# Tuning a minibinder against a bacterial EVE domain protein

The target is a bacterial EVE domain-containing protein, and the sequence here may be just one domain of it.

Target sequence: MVSEGDLVLVYYQDQPAVYARIEYIDPDIKKDWYQVTLQLLTIPSQTVTWILRASYIDGAPFTMGGKAMHLEEVKRITRQEKNKEEKPSKKTQGHGGKVIPFKKN

Starting binder, 79 residues: SEELAERLARLFVRLYKPVIDRVFREFGDRLSEKKRKEILERLVERMYNEDDDDEALPAEEQREVVRRVLIEVVEEVLQ

In silico complex, binder last:
Amino acid sequence: MVSEGDLVLVYYQDQPAVYARIEYIDPDIKKDWYQVTLQLLTIPSQTVTWILRASYIDGAPFTMGGKAMHLEEVKRITRQEKNKEEKPSKKTQGHGGKVIPFKKN
Amino acid sequence: SEELAERLARLFVRLYKPVIDRVFREFGDRLSEKKRKEILERLVERMYNEDDDDEALPAEEQREVVRRVLIEVVEEVLQ
């Protein structure tokens, strides 16, 4: 679920267009709609506020000005998710890329 | 509930106060305090239950929608 402080990638007409940070999500008067303040990470950056349904904030497609759009969350990588598979190429290391674990329980 | 309705009215006034104040000033003394309260109640109900458009808007366009609906309600109350 996307929340304040999260990064999203804004898609415009099915093309990735700009990264943005969600600064504020405040209720609008329309039921199930929110005033979403985004900092678009252009150069220089721009601040906009869009009126979006809760589902659009979480990535459901919508239109604005008749143009198809959606948001895609940029997930954080935590230190606990540092489990990247590092597979040294055995073909390029002729001295044998043996990996000896440092510690075992 | 009445508590929910009061919270919605408070939110609405906070979000759109510049728009509301400007329209009420344009109509001036034609709007008694009683009429102003009635107008705001109708506006909140109409906006809260609006379900005829799923298109997203920039905030400035939403303010224009609120302005147009508000004027319509004022005219209804003044007829």
């Amino acid at each position: 679920m996307v929340s304040e402080g999260d990064l999203v990638l804004v898609y415009y007409q099915d093309q990735p267009a700009v990264y943005a940070r969600i600064e504020y999500i405040d209720p609008d008067i329309k039921k199930d709609w929110y005033q979403v303040t985004l900092q678009l990470l252009t150069i220089p950056s721009q601040t906009v506020t869009w009126i979006l349904r809760a589902s659009y904030i979480d990535g459901a497609p919508f239109t604005m000005g008749g143009k198809a759009m959606h948001l895609e969350e940029v997930k954080r990588i935590t230190r606990q998710e540092k489990n990247k598979e590092e597979k040294p190429s055995k073909k390029t290391q002729g001295h044998g890329g043996k990996v000896i674990p440092f510690k075992k329980n | 509930s009445e508590e929910l309705a009061e919270r919605l009215a408070r939110l609405f006034v906070r979000l759109y106060k510049p728009v509301i104040d400007r329209v009420f000033r344009e109509f001036g003394d034609r709007l008694s305090e009683k009429k102003r309260k009635e107008i705001l109640e109708r506006l909140v109900e109409r906006m809260y239950n609006e379900d005829d458009d799923d298109e997203a808007l920039p905030a400035e366009e939403q303010r224009e929608v609120v302005r147009r609906v508000l004027i319509e309600v004022v005219e209804e109350v003044l007829q």

The site includes a target loop running from Asp28 through Ile29 and Lys30 to Lys31, a strand from Thr49 to Arg53, the helical residue Tyr56, and a stretch from Phe62 to Gly66. The binder sets helices 1 and 2 against that target loop, while its own loop and the start of helix 3 lie along the strands.

All structures and outcomes here come from computational prediction, so real binding may differ. Each variant is built on and compared with the best design so far, called the parent.

## Helix 1 and the binder's loop

L11N is predicted to be harmless but no improvement, so the starting design remains the parent. Binder Leu11, in helix 1, only grazes target Pro27, and the polar Asn finds no lasting partner. The hydrogen bond from binder Tyr16 to target Gln35 also disappears, which suggests that neither contact is decisive in this design.

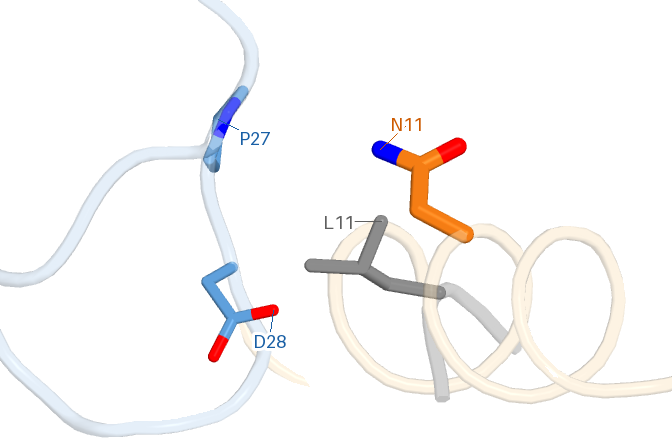
L11N near target Pro27 and Asp28, with the old side chain in gray, the new one in orange and target residues in blue. In every panel, a dashed line is a polar contact in that particular model; only those that persist from model to model count as bonds in the text.

D54M+E55L is expected to hurt badly and is dropped. In the parent's loop, Asp54 forms a salt bridge with target Arg53, while Glu55 hydrogen-bonds to target Thr63 and the backbone of Gly65 and Gly66. With both acids replaced, the binder cannot be placed reliably. Hydrophobic side chains probably cannot stand in for these polar interactions, though the pair does not reveal which loss matters more.

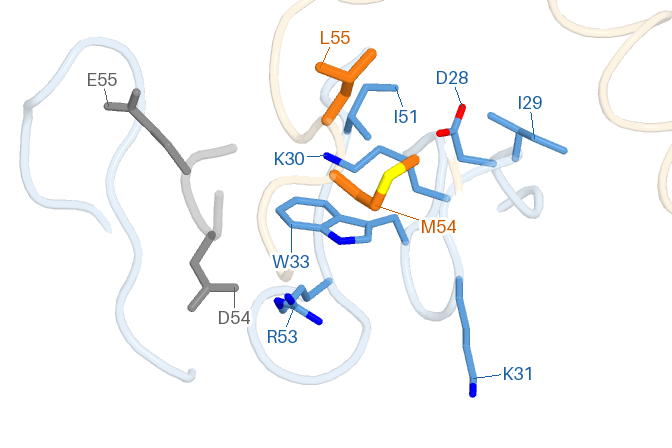
D54M+E55L laid onto the parent's pose, with target residues including Lys30, Trp33, Ile51 and Arg53.

A56L+P58L, in the same loop, is predicted to destabilize the complex severely, and the parent stays. Binder Ala56 nestles against target Phe62 and Met64 while its backbone pairs with Thr63, and binder Pro58 also rests on Met64. The double leucine variant has no dependable binding arrangement. Crowding at position 56 is plausible, as is a loss of the rigidity that proline gives the loop.

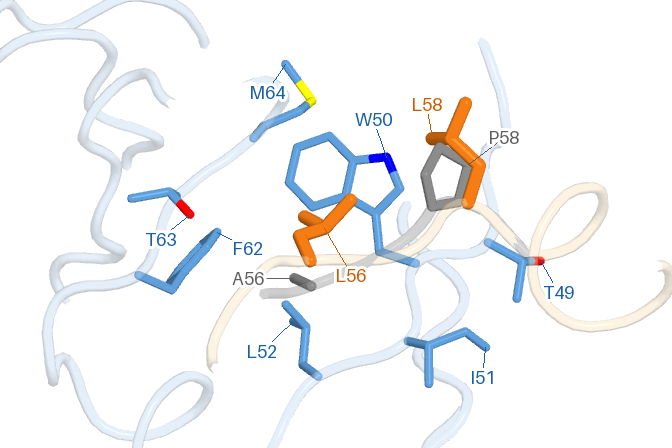
A56L+P58L beside target Thr49 to Leu52 and Phe62 to Met64.

## Helix 3 and the contacts with the target's loop

A59L is expected to help, and this variant becomes the parent. At the start of helix 3, binder Ala59 lies against target Thr49 and shares a backbone hydrogen bond with it. Leu keeps both interactions and also reaches target Ile51. The likely benefit is extra hydrophobic surface covered without disturbing the backbone pairing.

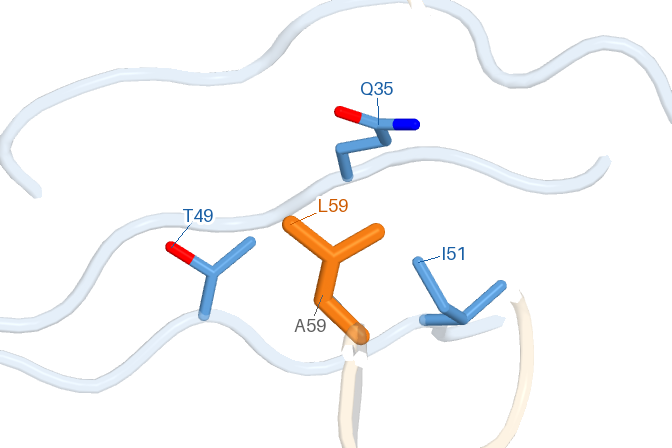
A59L with target Gln35, Thr49 and Ile51.

L11R+Y48F is inferior by the score and is not kept. Binder Leu11 sits against target Pro27 in this parent, whereas Arg only skims Asp26 and Pro27. In helix 2, Tyr48 lies along target Lys31 and makes a backbone hydrogen bond with it, but Phe contacts Ile29 instead. Binder Leu15, Met47 and Leu59 also lose contact with target Asp28, Lys30 and Ile51, respectively. The helices seem to sit differently, and either change could be responsible.

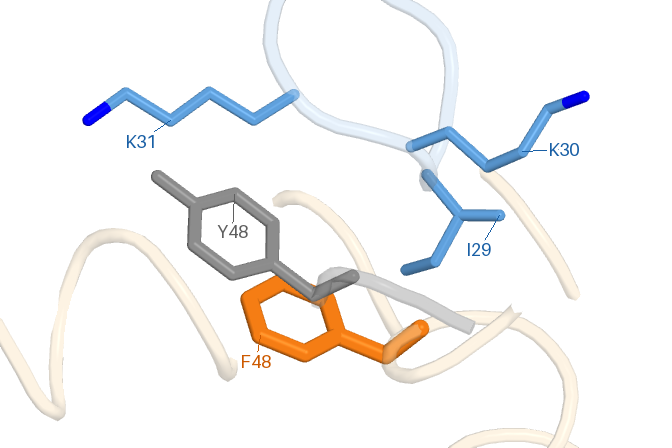
Y48F with target Ile29, Lys30 and Lys31.

E50S makes no appreciable difference to the prediction, so the parent keeps its Glu. This binder loop position has only a glancing contact with target Lys30, whether it holds Glu or Ser. An acid near a lysine can look important, but these two form no steady salt bridge, which may be why the charge is dispensable.

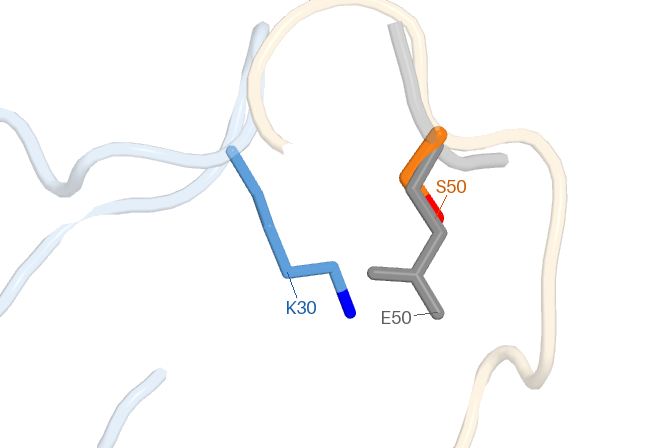
E50S next to target Lys30.

## The binder's loop and its flanking helices

L57P+L59A is predicted to be very harmful and is discarded. Pro57 retains the binder loop's backbone hydrogen bond to target Ile51 and adds side-chain contact there, while the return to Ala59 gives up helix 3's reach from that position to Ile51. Binder Ala56 gains contact with target Tyr56, but binder Leu15, Met47 and Glu55 lose their packing against target Asp28, Lys30 and Thr63. Undoing A59L presumably explains part of the drop, and proline may add to it by constraining the loop.

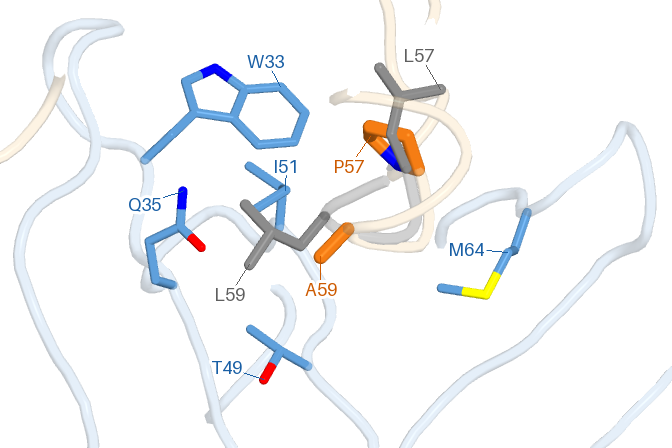
L57P+L59A among target residues including Thr49, Ile51 and Met64.

With D54I alone, the complex is predicted to be greatly destabilized, so the parent stands. Binder Asp54 provides the salt bridge to target Arg53 and a backbone hydrogen bond to Tyr56, and with Ile the binder's placement becomes uncertain. This single change shows that position 54 is sensitive in its own right. Loss of the negative charge is the simplest explanation, although a beta-branched side chain may also suit this loop poorly.

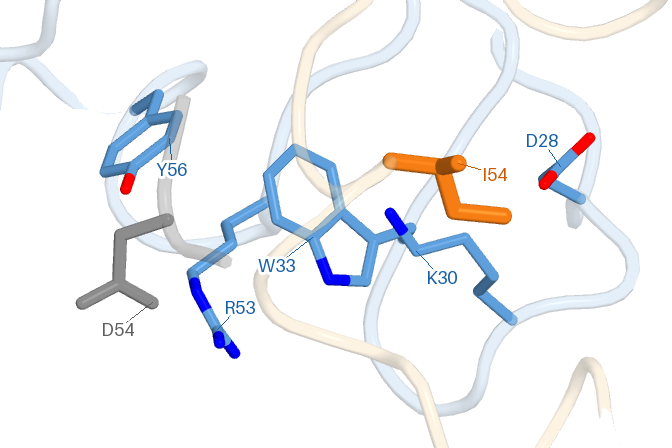
D54I laid onto the parent's pose, with target residues including Trp33, Arg53 and Tyr56.

Y48I+P58A is expected to hurt and is set aside. Like Phe before it, binder Ile48 contacts target Ile29 and gives up both interactions with Lys31. Ala58 only brushes target Thr49, Trp50 and Met64, where Pro rested against Met64. Also gone are the contact of binder Met47 with target Lys30 and the hydrogen bonds from binder Glu55 to Thr63 and binder Gln62 to Asp28. The recurring loss at Lys31 hints that Tyr48 is useful, but neither variant changes it alone.

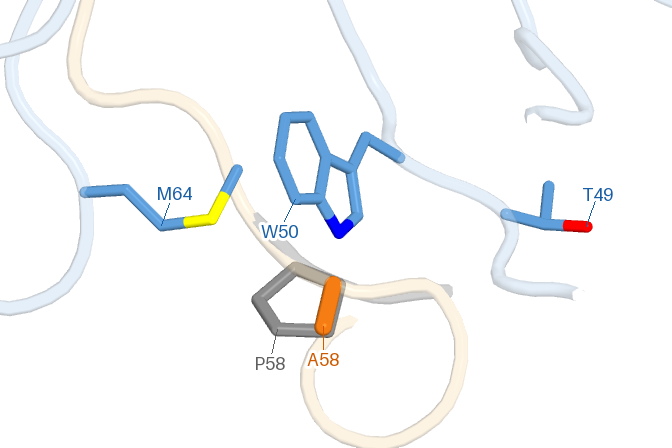
P58A with target Thr49, Trp50 and Met64.

E55L+Q62I is far inferior by the score and goes no further. Leu cannot reproduce the side-chain hydrogen bonds of binder Glu55 to target Thr63, Gly65 and Gly66. In helix 3, Gln62 touches target Ile51 and hydrogen-bonds to Asp28, a bond that Ile cannot offer. No trustworthy docking emerges. Both variants containing E55L end this way, so the exposed target backbone may need a polar partner, though each carries a second change.

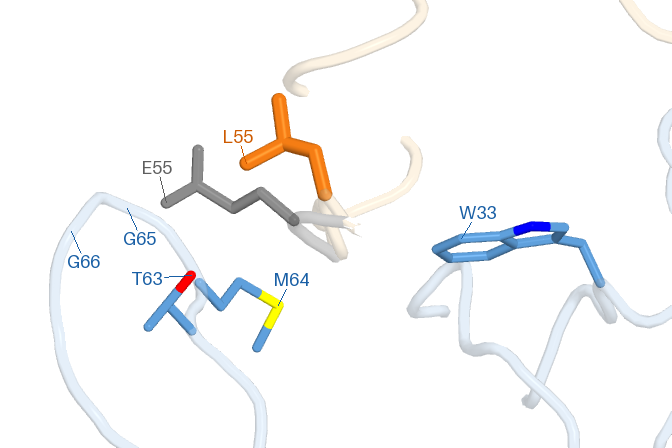
E55L with target Trp33 and Thr63 to Gly66.

## Charged positions in helix 1 and the loop

D21E is predicted to be neutral, and the parent is retained. Neither Asp nor Glu at this helix 1 position makes a persistent contact with the target. Lengthening the side chain by one carbon while keeping its charge apparently matters little away from the interface.

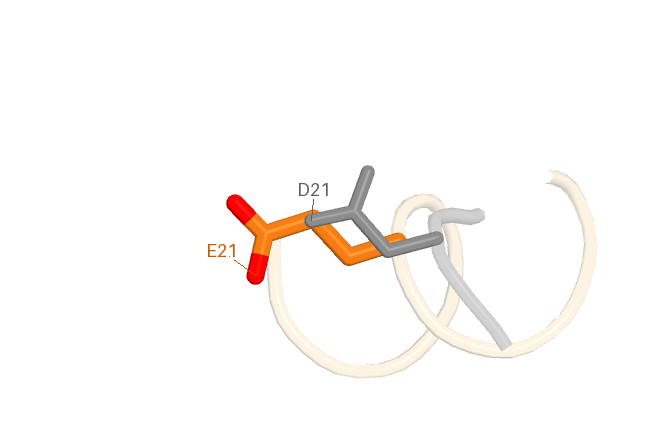
D21E, with no target residue close enough to draw.

K17R is expected neither to help nor to hurt, and it is not carried forward. Although it adjoins the interface residue Tyr16 in helix 1, binder position 17 does not engage the target as either Lys or Arg. Arginine's extra hydrogen-bonding capacity seems to go unused.

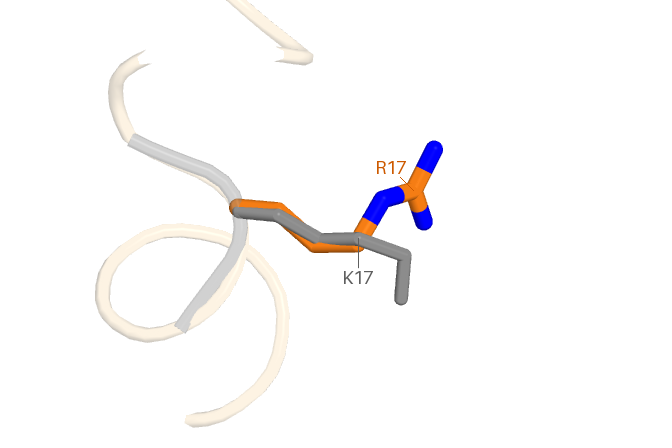
K17R, with no target residue within drawing range.

D54E comes out as harmless in the prediction, with no gain to displace the parent. Glu preserves the binder loop's salt bridge to target Arg53 and its backbone hydrogen bond to Tyr56. It adds another hydrogen bond to Tyr56, while binder Glu55 loses its bond to target Thr63. Set beside D54I, this suggests that an acidic group matters more here than exact side-chain length.

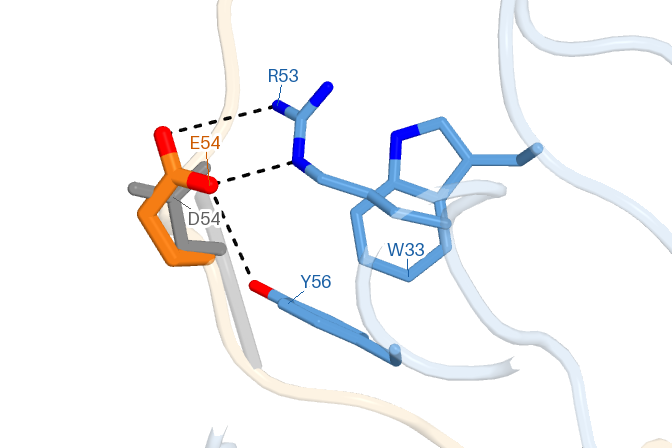
D54E with target Trp33, Arg53 and Tyr56.

## Around target Ile29 and Ile51

V44A is predicted to stabilize the complex and joins A59L in the parent. In this comparison, binder position 44 in helix 2 has only marginal contact with target Ile29, as either Val or Ala. The difference appears in helix 1, where Leu11 now reaches Ile29. Perhaps the smaller side chain lets the helices close more snugly around this hydrophobic residue.

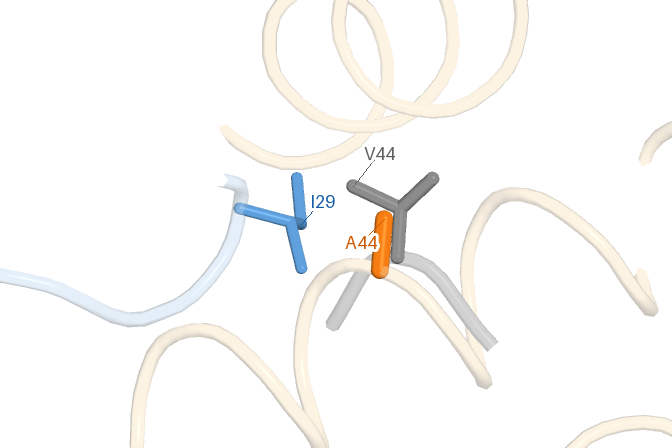
V44A beside target Ile29.

P58S+Q62M is superior by the score, and both changes pass into the parent. Binder Ser58 makes only light contacts with target Thr49, Trp50, Ile51 and Met64, replacing proline's firmer contact with Met64. Binder Met62 gives up the hydrogen bond to target Asp28, keeps Ile51 and adds Lys30. Its flexible, nonpolar chain may suit the space between that isoleucine and the lysine's aliphatic stem, but the credit cannot be divided between the changes. The gain comes even though binder Met47 leaves target Lys30, Ala56 leaves Met64, and Glu55 loses its hydrogen bond to Thr63.

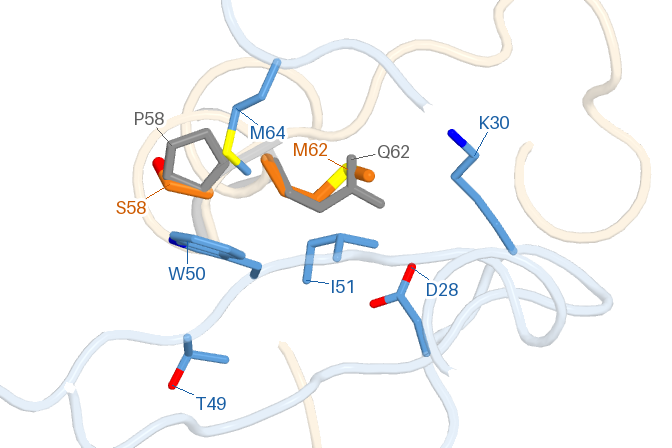
P58S+Q62M with target residues including Asp28, Lys30, Ile51 and Met64.

M47Y is expected to hurt a great deal and is rejected. Binder Met47, in helix 2, lies against target Ile29. Tyr keeps that contact, adds Lys30 and hydrogen-bonds to Asp28. The binder's loop also gains a backbone hydrogen bond from Glu50 to target Lys30, and salt bridges from Asp52 to target Lys30 and Arg53. However, binder Leu8 loses target Ile29, and Tyr48 loses both interactions with target Lys31. The bulky ring may displace contacts that are worth more than the new polar ones.

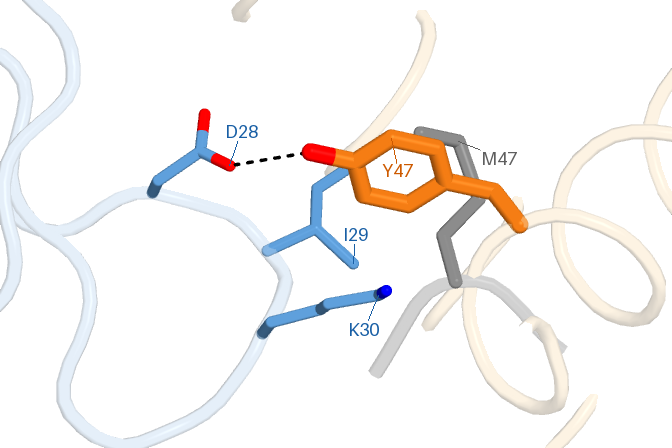
M47Y with target Asp28, Ile29 and Lys30.

## The interface as a whole

The best design carries V44A+P58S+A59L+Q62M. It is far superior to the start by the score, and its interface is predicted with confidence.

Final sequence: SEELAERLARLFVRLYKPVIDRVFREFGDRLSEKKRKEILERLAERMYNEDDDDEALSLEEMREVVRRVLIEVVEEVLQ

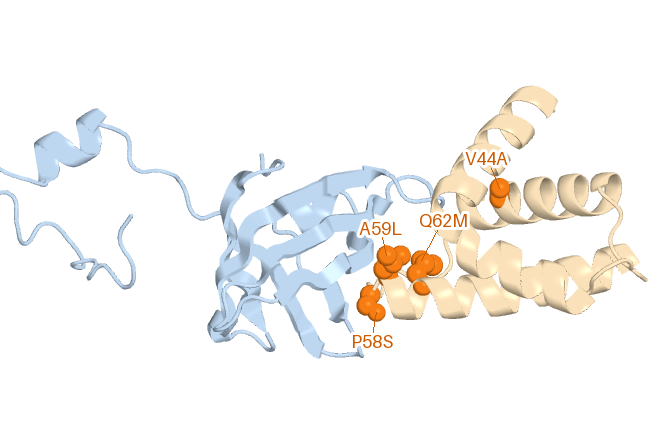
The final complex, with the target in pale blue, the binder in pale orange and side chains that differ from the start as orange spheres.

The predictions favor a hydrophobic cradle around target Ile29, built from binder Leu8, Leu11, Phe12, Leu15, Ala44 and Met47, with a small side chain at 44 and Met preferred to Tyr at 47. At its edges, binder Tyr16 hydrogen-bonds to target Asp28 and Gln35, and Tyr48 holds target Lys31.

Along the strands, the favored design pairs the backbones of binder Ala56, Leu57 and Leu59 with target Thr63, Ile51 and Thr49. The nonpolar side chains of Leu59 and Met62 cover Ile51, although Met62 is supported only together with Ser58. The loop does best with an acid at 54, Asp or Glu, facing target Arg53, and probably with Glu55 facing the backbone of target Gly65 and Gly66.

The predictions argue most directly against a hydrophobic residue at 54 and Tyr at 47. On the weaker evidence of paired changes, they also discourage Leu at 55 or 56, Pro at 57 and replacing Tyr48.